# Interface review of a minibinder against an Imm1 family immunity protein

The target is an Imm1 family immunity protein from Streptomycetaceae, possibly a single domain of it.

Target sequence: MNNRVEAYYREEHAGNRPVICSAEDVDELIDSLLTAPAYHNMAELHSLERVSLPSGFPDHELLVGVDNNLQAGVLEFMDAEGNVVTLGSSEGRGEVSYFIVGNATEFPDRSEIPIDLVRQAVKEFLASGGKRPTCVQWQVPEFW

Starting binder sequence: LKKRIKRLKRQLSVSFFIELLDKFMEEVGDESEEGMEIVVEKMEKVAKKEQKERKKAHGLENQ

Co-folded model of the target and the binder:
């Protein structure tokens, strides 16, 4: 039995979110984001293995942003303890923006990691049933 | 106002942010700065409630 993850990264997903069930589905999601139209390069992911809050709102979230030119991306994980974003190597390009269906989310300097680590982290998120990936480093954004 | 909206996008999922923004914009019906202040205050109340619910659920899981 495969764990399941819901994805939202296109306008039409508001009423019918695609479900990600396998490592291959993760790679297809990432590939879709890498070739997406302008301002559609980040997905909102929720594990269906976790129980929603009484309001129906998820108790966690993983944001997955990608940049095809850089072959890199970012992640943001949210849970009851707060939000963290990826911490990449020593050199960054300052604050950057990634977009979920035209909506900008800003990431601090040094948030970007190689695309293969993005893929690995999302596969870990799927396999763990929605836990924060451990294969990448995390930082707490100062602007929170 | 921009700083508060940025925080709301991080506290809420983007999909819920969009849904709530549409709902409260229609409910308030005033696109002025005063109207937008009211909309943002309503959204902040929802975000606080959700944060409390997440902490409550987390505490129950530790038992």
């Amino acid at each position: 039995m495969n764990n399941r993850v819901e994805a939202y990264y296109r306008e039409e997903h508001a009423g019918n979110r695609p479900v990600i069930c396998s490592a291959e589905d993760v790679d297809e999601l990432i590939d879709s984001l890498l070739t997406a139209p302008a301002y559609h390069n980040m997905a909102e992911l929720h594990s269906l293995e976790r129980v929603s809050l009484p309001s129906g709102f998820p108790d966690h979230e993983l944001l997955v942003g990608v940049d095809n030119n850089l072959q890199a991306g970012v992640l943001e994980f949210m849970d009851a303890e707060g939000n963290v974003v990826t911490l990449g190597s020593s050199e960054g390009r300052g604050e950057v923006s990634y977009f979920i269906v035209g909506n900008a989310t800003e990431f601090p300097d040094r948030s970007e990691i190689p695309i293969d680590l993005v893929r690995q982290a999302v596969k870990e998120f799927l396999a763990s049933g929605g836990k924060r990936p451990t294969c990448v480093q995390w930082q707490v954004p100062e602007f929170w | 106002l921009k700083k508060r909206i940025k925080r709301l996008k991080r506290q809420l999922s983007v999909s819920f942010f969009i849904e709530l923004l549409d709902k409260f914009m229609e409910e308030v019906g005033d696109e002025s700065e005063e109207g937008m202040e009211i909309v943002v205050e309503k959204m902040e109340k929802v975000a606080k409630k959700e944060q409390k619910e997440r902490k409550k659920a987390h505490g129950l899981e530790n038992q």

No experiment stands behind the structures or binding outcomes described here; all are computed predictions.

## The loop and helix 2

With L12E/F16W, the binder is expected to bind more tightly than the starting design. Binder position 12, in the loop between helices 1 and 2, only grazes the target with either side chain, and position 16 in helix 2 rests on target F57 with either ring. Elsewhere, binder K9 gains a hydrogen bond to target N103, and binder E19 and E50 meet target F57 and L53, respectively. Neither mutation can be credited alone, and both enter the incumbent, the best design so far.

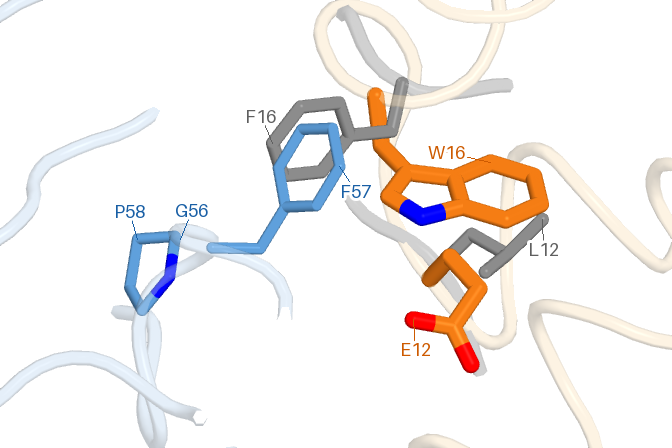
L12E/F16W near target G56, F57 and P58, with old side chains in gray, new ones in orange and target residues in blue. Only one of the repeated predictions is pictured each time, with dashes for its possible hydrogen bonds; the text follows the consensus of the predictions, so the two can differ.

For V14H, predicted binding to the target is higher. At the start of helix 2, histidine keeps valine's contacts with target I100 and N103 and also lies against Y8 and E44, while its backbone hydrogen bond moves from target E44 to E61. The larger side chain may fill this site better. H14 is carried forward.

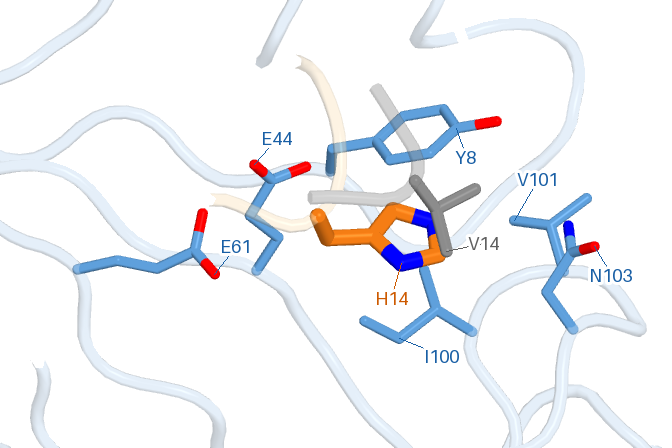
V14H among target Y8, E44, E61, I100 and N103.

Once L20R/E53L is introduced, the design becomes a weaker binder in the prediction. Binder position 20 still touches target F57, and position 53 in helix 3 still touches target P54. Binder S15 loses its hydrogen bond to target R17, which may outweigh a new salt bridge between binder K6 and target E95. The mutations' effects cannot be separated, and neither is kept.

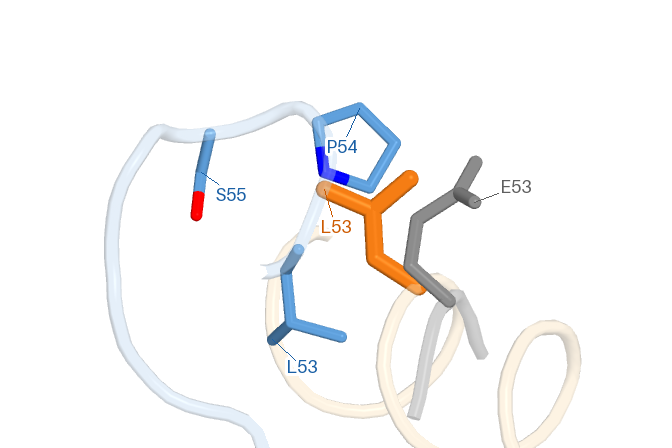
E53L beside target L53, P54 and S55.

The E19P mutant shows greatly diminished binding in the model. Proline gives up the glutamate's contact with target F57, and binder L20 comes away from that ring too. Because proline lacks the backbone NH used in helical hydrogen bonding, a disturbed helix 2 is a plausible cause. The incumbent stands.

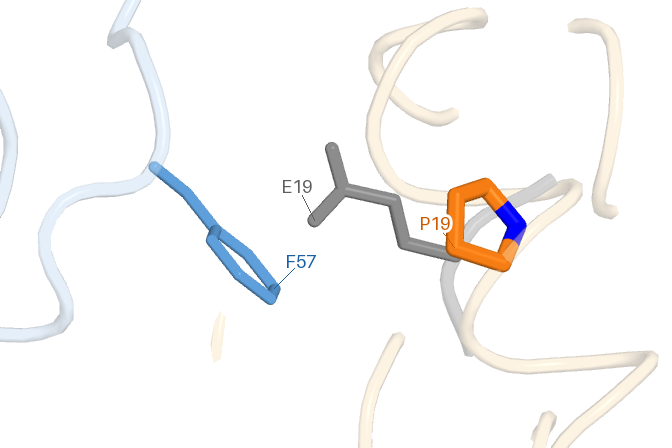
E19P beside target F57.

The predicted change in binding for I18L is a decrease. Leucine sits more fully against target N103 than isoleucine does, but binder H14 loses its own contact with that residue, and binder S15 loses its backbone hydrogen bond to target E44. The differently shaped side chain may displace the start of helix 2, and I18 stays.

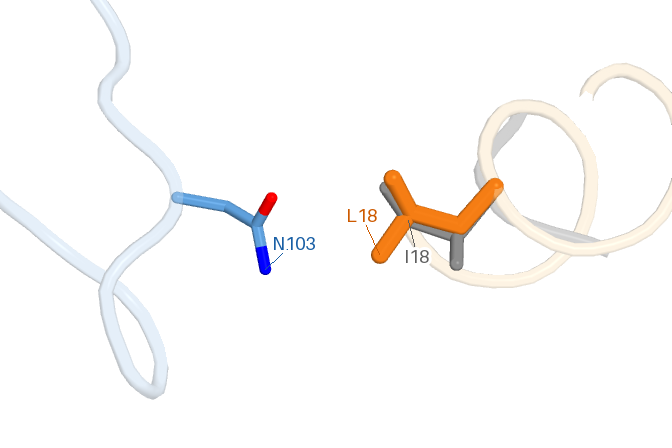
I18L beside target N103.

## Helix 1 and the loop

With R10H/E12Y, the binder is expected to bind less tightly. R10 in helix 1 forms a salt bridge with target E76 and lies along target T105, F143 and W144. Histidine retains the hydrogen bonds to target N83 and E106, but trades the salt bridge for a hydrogen bond and no longer reaches T105 or F143. Binder Y12 only brushes target M78 and N83. Losing arginine's charge and length is a likely cost, though the pairing leaves this unproven. Neither mutation is kept.

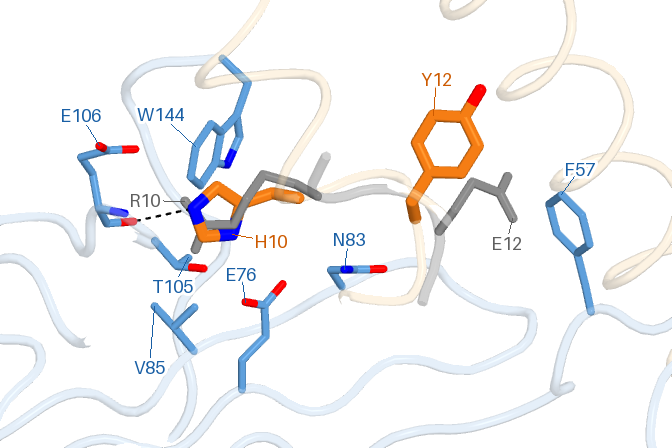
R10H/E12Y with target E76, N83, T105, E106 and W144.

For S13G/L20A, computed binding is lower. Binder S13 lightly touches target E44, H46, F57, P58, E61 and M78, whereas glycine stays near only the last two. Alanine at binder position 20 loses leucine's contact with target F57. Less contact surface or a more flexible loop could each be responsible, and the incumbent is unchanged.

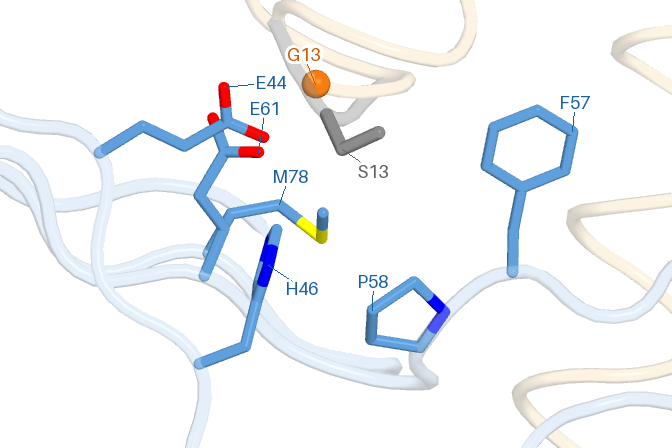
S13G among target E44, H46, F57, P58, E61 and M78.

Once K6E is introduced, the design is predicted to be a weaker binder. The lysine in helix 1 only skims target F143 and W144, and glutamate makes no lasting contact, so direct packing explains little. Charge may matter more, since the nearby target E95 and E106 would tend to repel another carboxylate. K6 is retained.

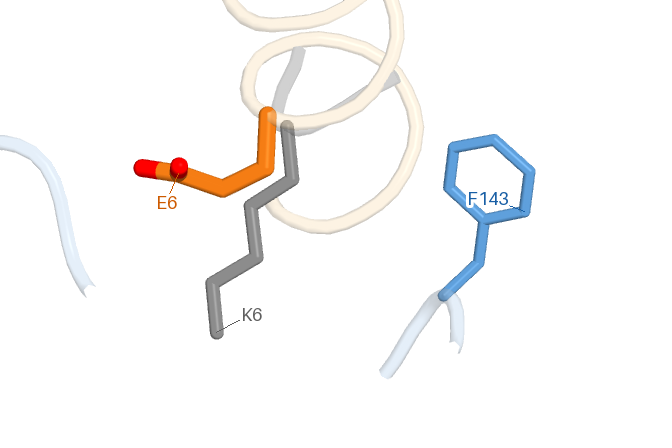
K6E near target F143.

## Helix 3 and the loop region

The S15T/R54P mutant has sharply diminished predicted binding, and it cannot be placed on the target with confidence. In the incumbent, S15 hydrogen bonds to target R17 and E44, while R54 lies against target L53, D59, M78 and A80. Threonine could crowd the serine's polar site and proline could break helix 3, but their shares of the loss are unknown. Both are dropped.

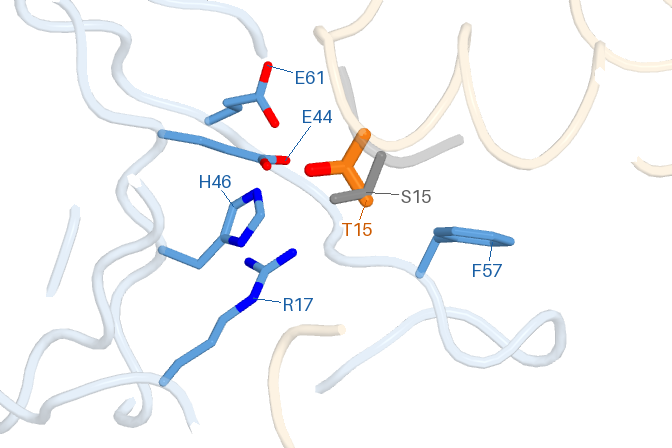
S15T near target R17, E44 and H46, with the variant laid onto the incumbent's pose.

The computed change in binding for H58I is a large decrease. Near the end of helix 3, histidine touches target A80 and E81 and hydrogen bonds to the latter, while isoleucine keeps only A80. More distant contacts also lapse, including binder H14 with target E44. A branched, nonpolar side chain may suit this acidic loop poorly, although the local change hardly explains so large an effect. H58 stays.

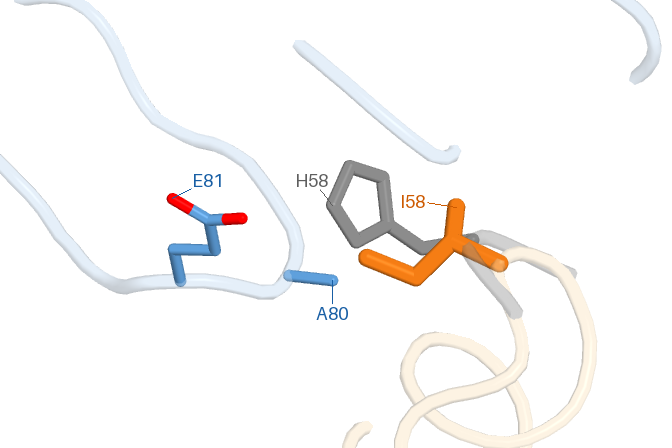
H58I beside target A80 and E81.

With S13P/H58N, the binder is expected to hold the target less tightly. Proline settles against target P58 and M78 but offers no side-chain hydrogen bond to the polar residues nearby. Asparagine at binder position 58, like isoleucine, keeps target A80 and loses E81. Either mutation could account for the decline, and the incumbent stands.

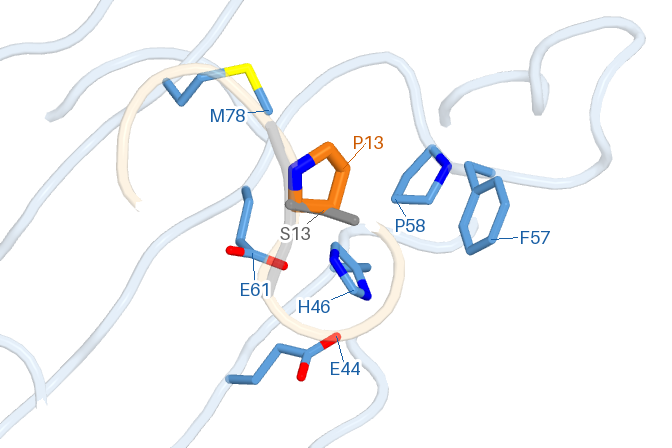
S13P among target H46, F57, P58, E61 and M78.

For R54I, predicted binding is far lower, and no reliable bound arrangement emerges. Here the loss belongs to binder position 54 alone. Arginine's long aliphatic stem probably suits target L53, M78 and A80 while its positive tip complements target D59, a combination that the shorter, uncharged isoleucine cannot offer. R54 is retained.

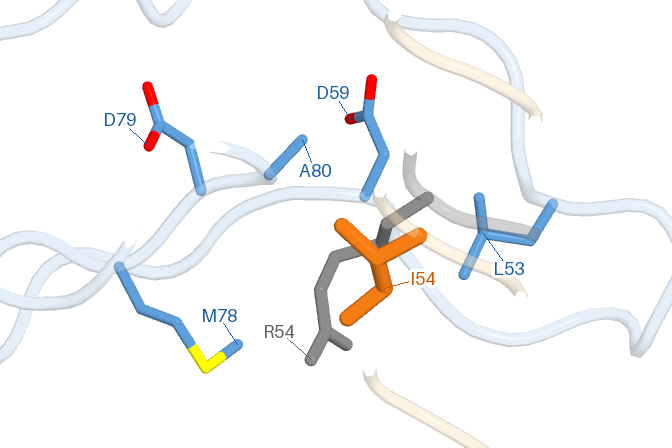
R54I with target L53, D59, M78, D79 and A80.

Once E12L/S13N is introduced, the design becomes a tighter binder in the model. The restored L12 remains at the margin of target E61 and M78. Binder N13 replaces serine's glancing contacts with hydrogen bonds to target H46, E61 and the backbone of H60, and it rests against target F57. Binder K6 and K9 also gain salt bridges to target E95 and E106, respectively, while binder E19 and L20 ease away from target F57. The amide's hydrogen bonds are a plausible explanation, but this variant does not isolate them. Both mutations are carried forward.

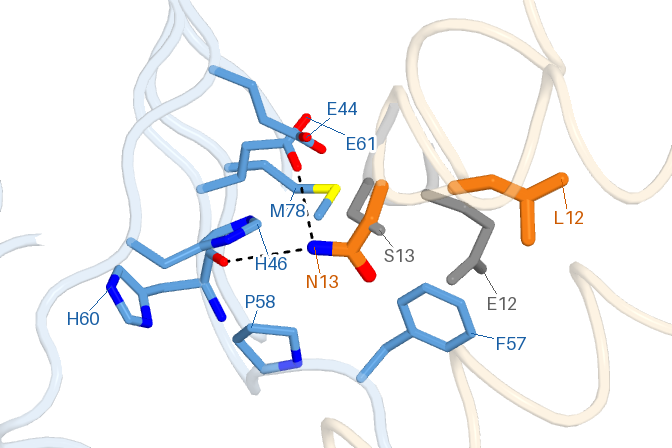
E12L/S13N among target H46, F57, H60, E61 and M78.

## Side chains of helices 1 and 2

The K6R mutant has roughly preserved binding in the prediction. Arginine reproduces lysine's salt bridge to target E95 and its contact with target E106. Together with K6E, this suggests that the position responds more to charge than to the shape of the charged group. The incumbent keeps K6.

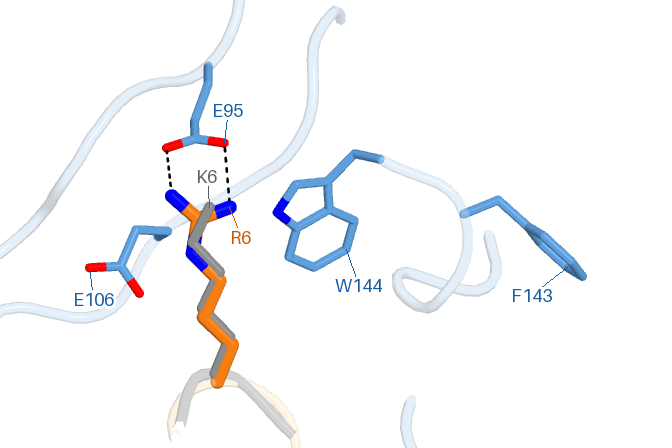
K6R with target E95, E106, F143 and W144.

The predicted change in binding for H14I is essentially none. Both residues make backbone hydrogen bonds to target E44 and E61 and touch E44 and I100, while isoleucine exchanges target N103 for L63. The imidazole therefore seems dispensable, and the earlier advantage over valine may reflect size and backbone placement. H14 remains.

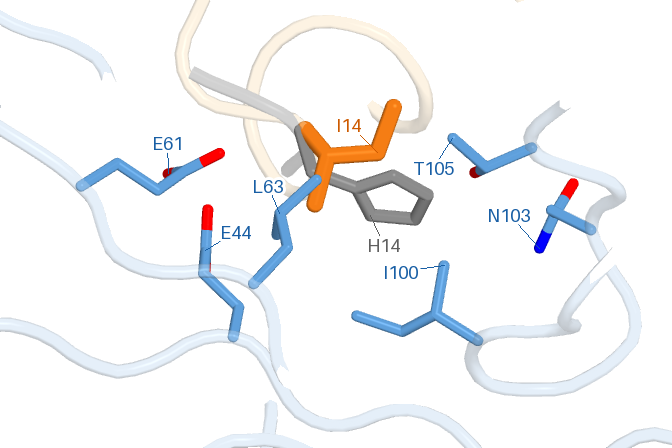
H14I among target E44, E61, L63, I100 and N103.

With E19F, the binder is expected to bind about as tightly as the incumbent. E19 now only grazes target F57, and phenylalanine finds no steady partner. Tolerance of such a different side chain supports the inference that E19P acts through the helix backbone. The mutation is not adopted.

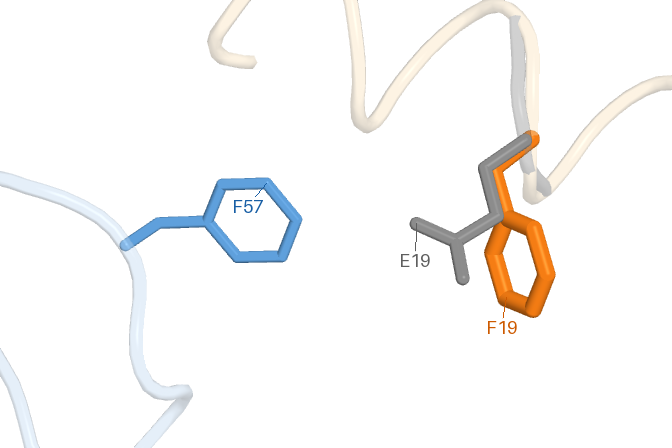
E19F near target F57.

For R4K, computed binding is about steady. Neither side chain at this helix 1 position keeps contact with the target, and the positive charge is conserved, so the interface has little to respond to. R4 stays.

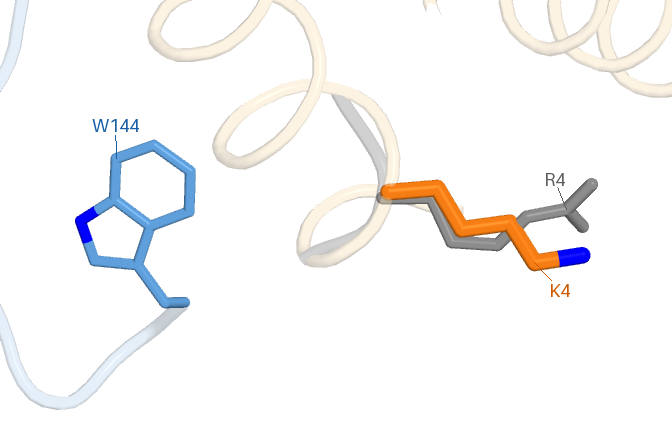
R4K with target W144.

Once W16F is introduced, the design is predicted to become a tighter binder. The restored phenylalanine lies against target S55 and F57 just as tryptophan does, and binder E19 regains fuller contact with target F57. The smaller ring may let helix 2 sit closer in this version of the design, though the contacts differ little. F16 joins the incumbent.

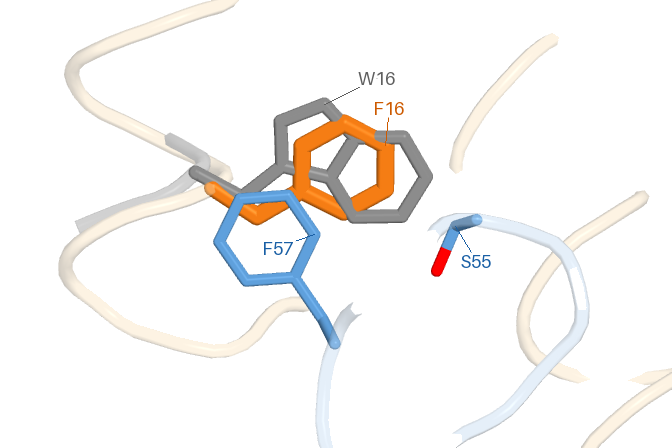
W16F beside target S55 and F57.

The R10K/F16W mutant shows diminished binding in the model. Lysine preserves the salt bridge to target E76 and the hydrogen bonds to target N83 and E106, and it touches target W144 but not P141. Binder W16 keeps target S55 and F57, but binder E19 and R54 lose their contacts with target F57 and D59, respectively. F16W reverses the preceding gain and could explain the decline by itself, so the effect of lysine remains open. Neither mutation is kept.

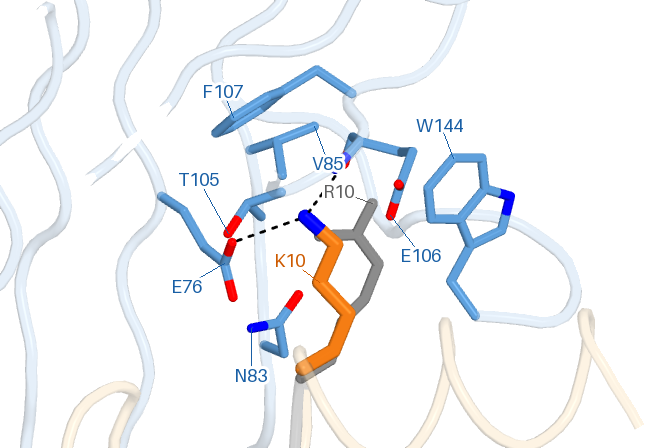
R10K with target E76, N83, E106 and W144.

## The whole interface

The best design overall is the incumbent left by W16F: LKKRIKRLKRQLNHSFFIELLDKFMEEVGDESEEGMEIVVEKMEKVAKKEQKERKKAHGLENQ

Its modelled interface is confident, and it is predicted to bind far better than the start. Because binder positions 12 and 16 return to their starting residues, the net difference is just S13N/V14H. The early gain from L12E/F16W may therefore depend on the neighbouring residues present at that stage.

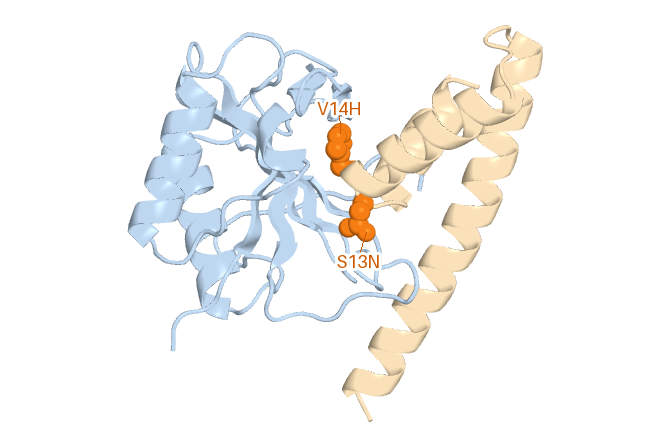
The final complex, with the target in pale blue, the binder in pale orange and the S13N/V14H side chains as orange spheres.

At the junction of the binder's loop and helix 2, the predictions favor a hydrogen-bonding cluster. Binder N13 engages target H46, H60 and E61, and binder S15 engages target R17 and E44. Between them, position 14 takes histidine or isoleucine about equally well, covering target I100 while its backbone bonds to target E44 and E61. Along helix 2, the final design prefers phenylalanine to tryptophan at position 16, against target S55 and F57, and isoleucine fares better than leucine at position 18.

On the flanks, the predictions favor positive side chains facing the target's acidic residues: lysine or arginine at binder position 6 for target E95, R10 for target E76, and the long R54 for the mixed patch of target L53, D59, M78 and A80. Histidine is the best residue tried at binder position 58, beside target A80 and E81. Binder L20 is worth keeping, although its replacements are tested only in pairs, and binder positions 4 and 19 allow some latitude.

The predictions argue most strongly against proline within the contacting helices and isoleucine in place of binder R54 or H58. They also disfavor an acidic residue at binder position 6 and, less certainly, histidine at position 10 and glycine or proline at position 13.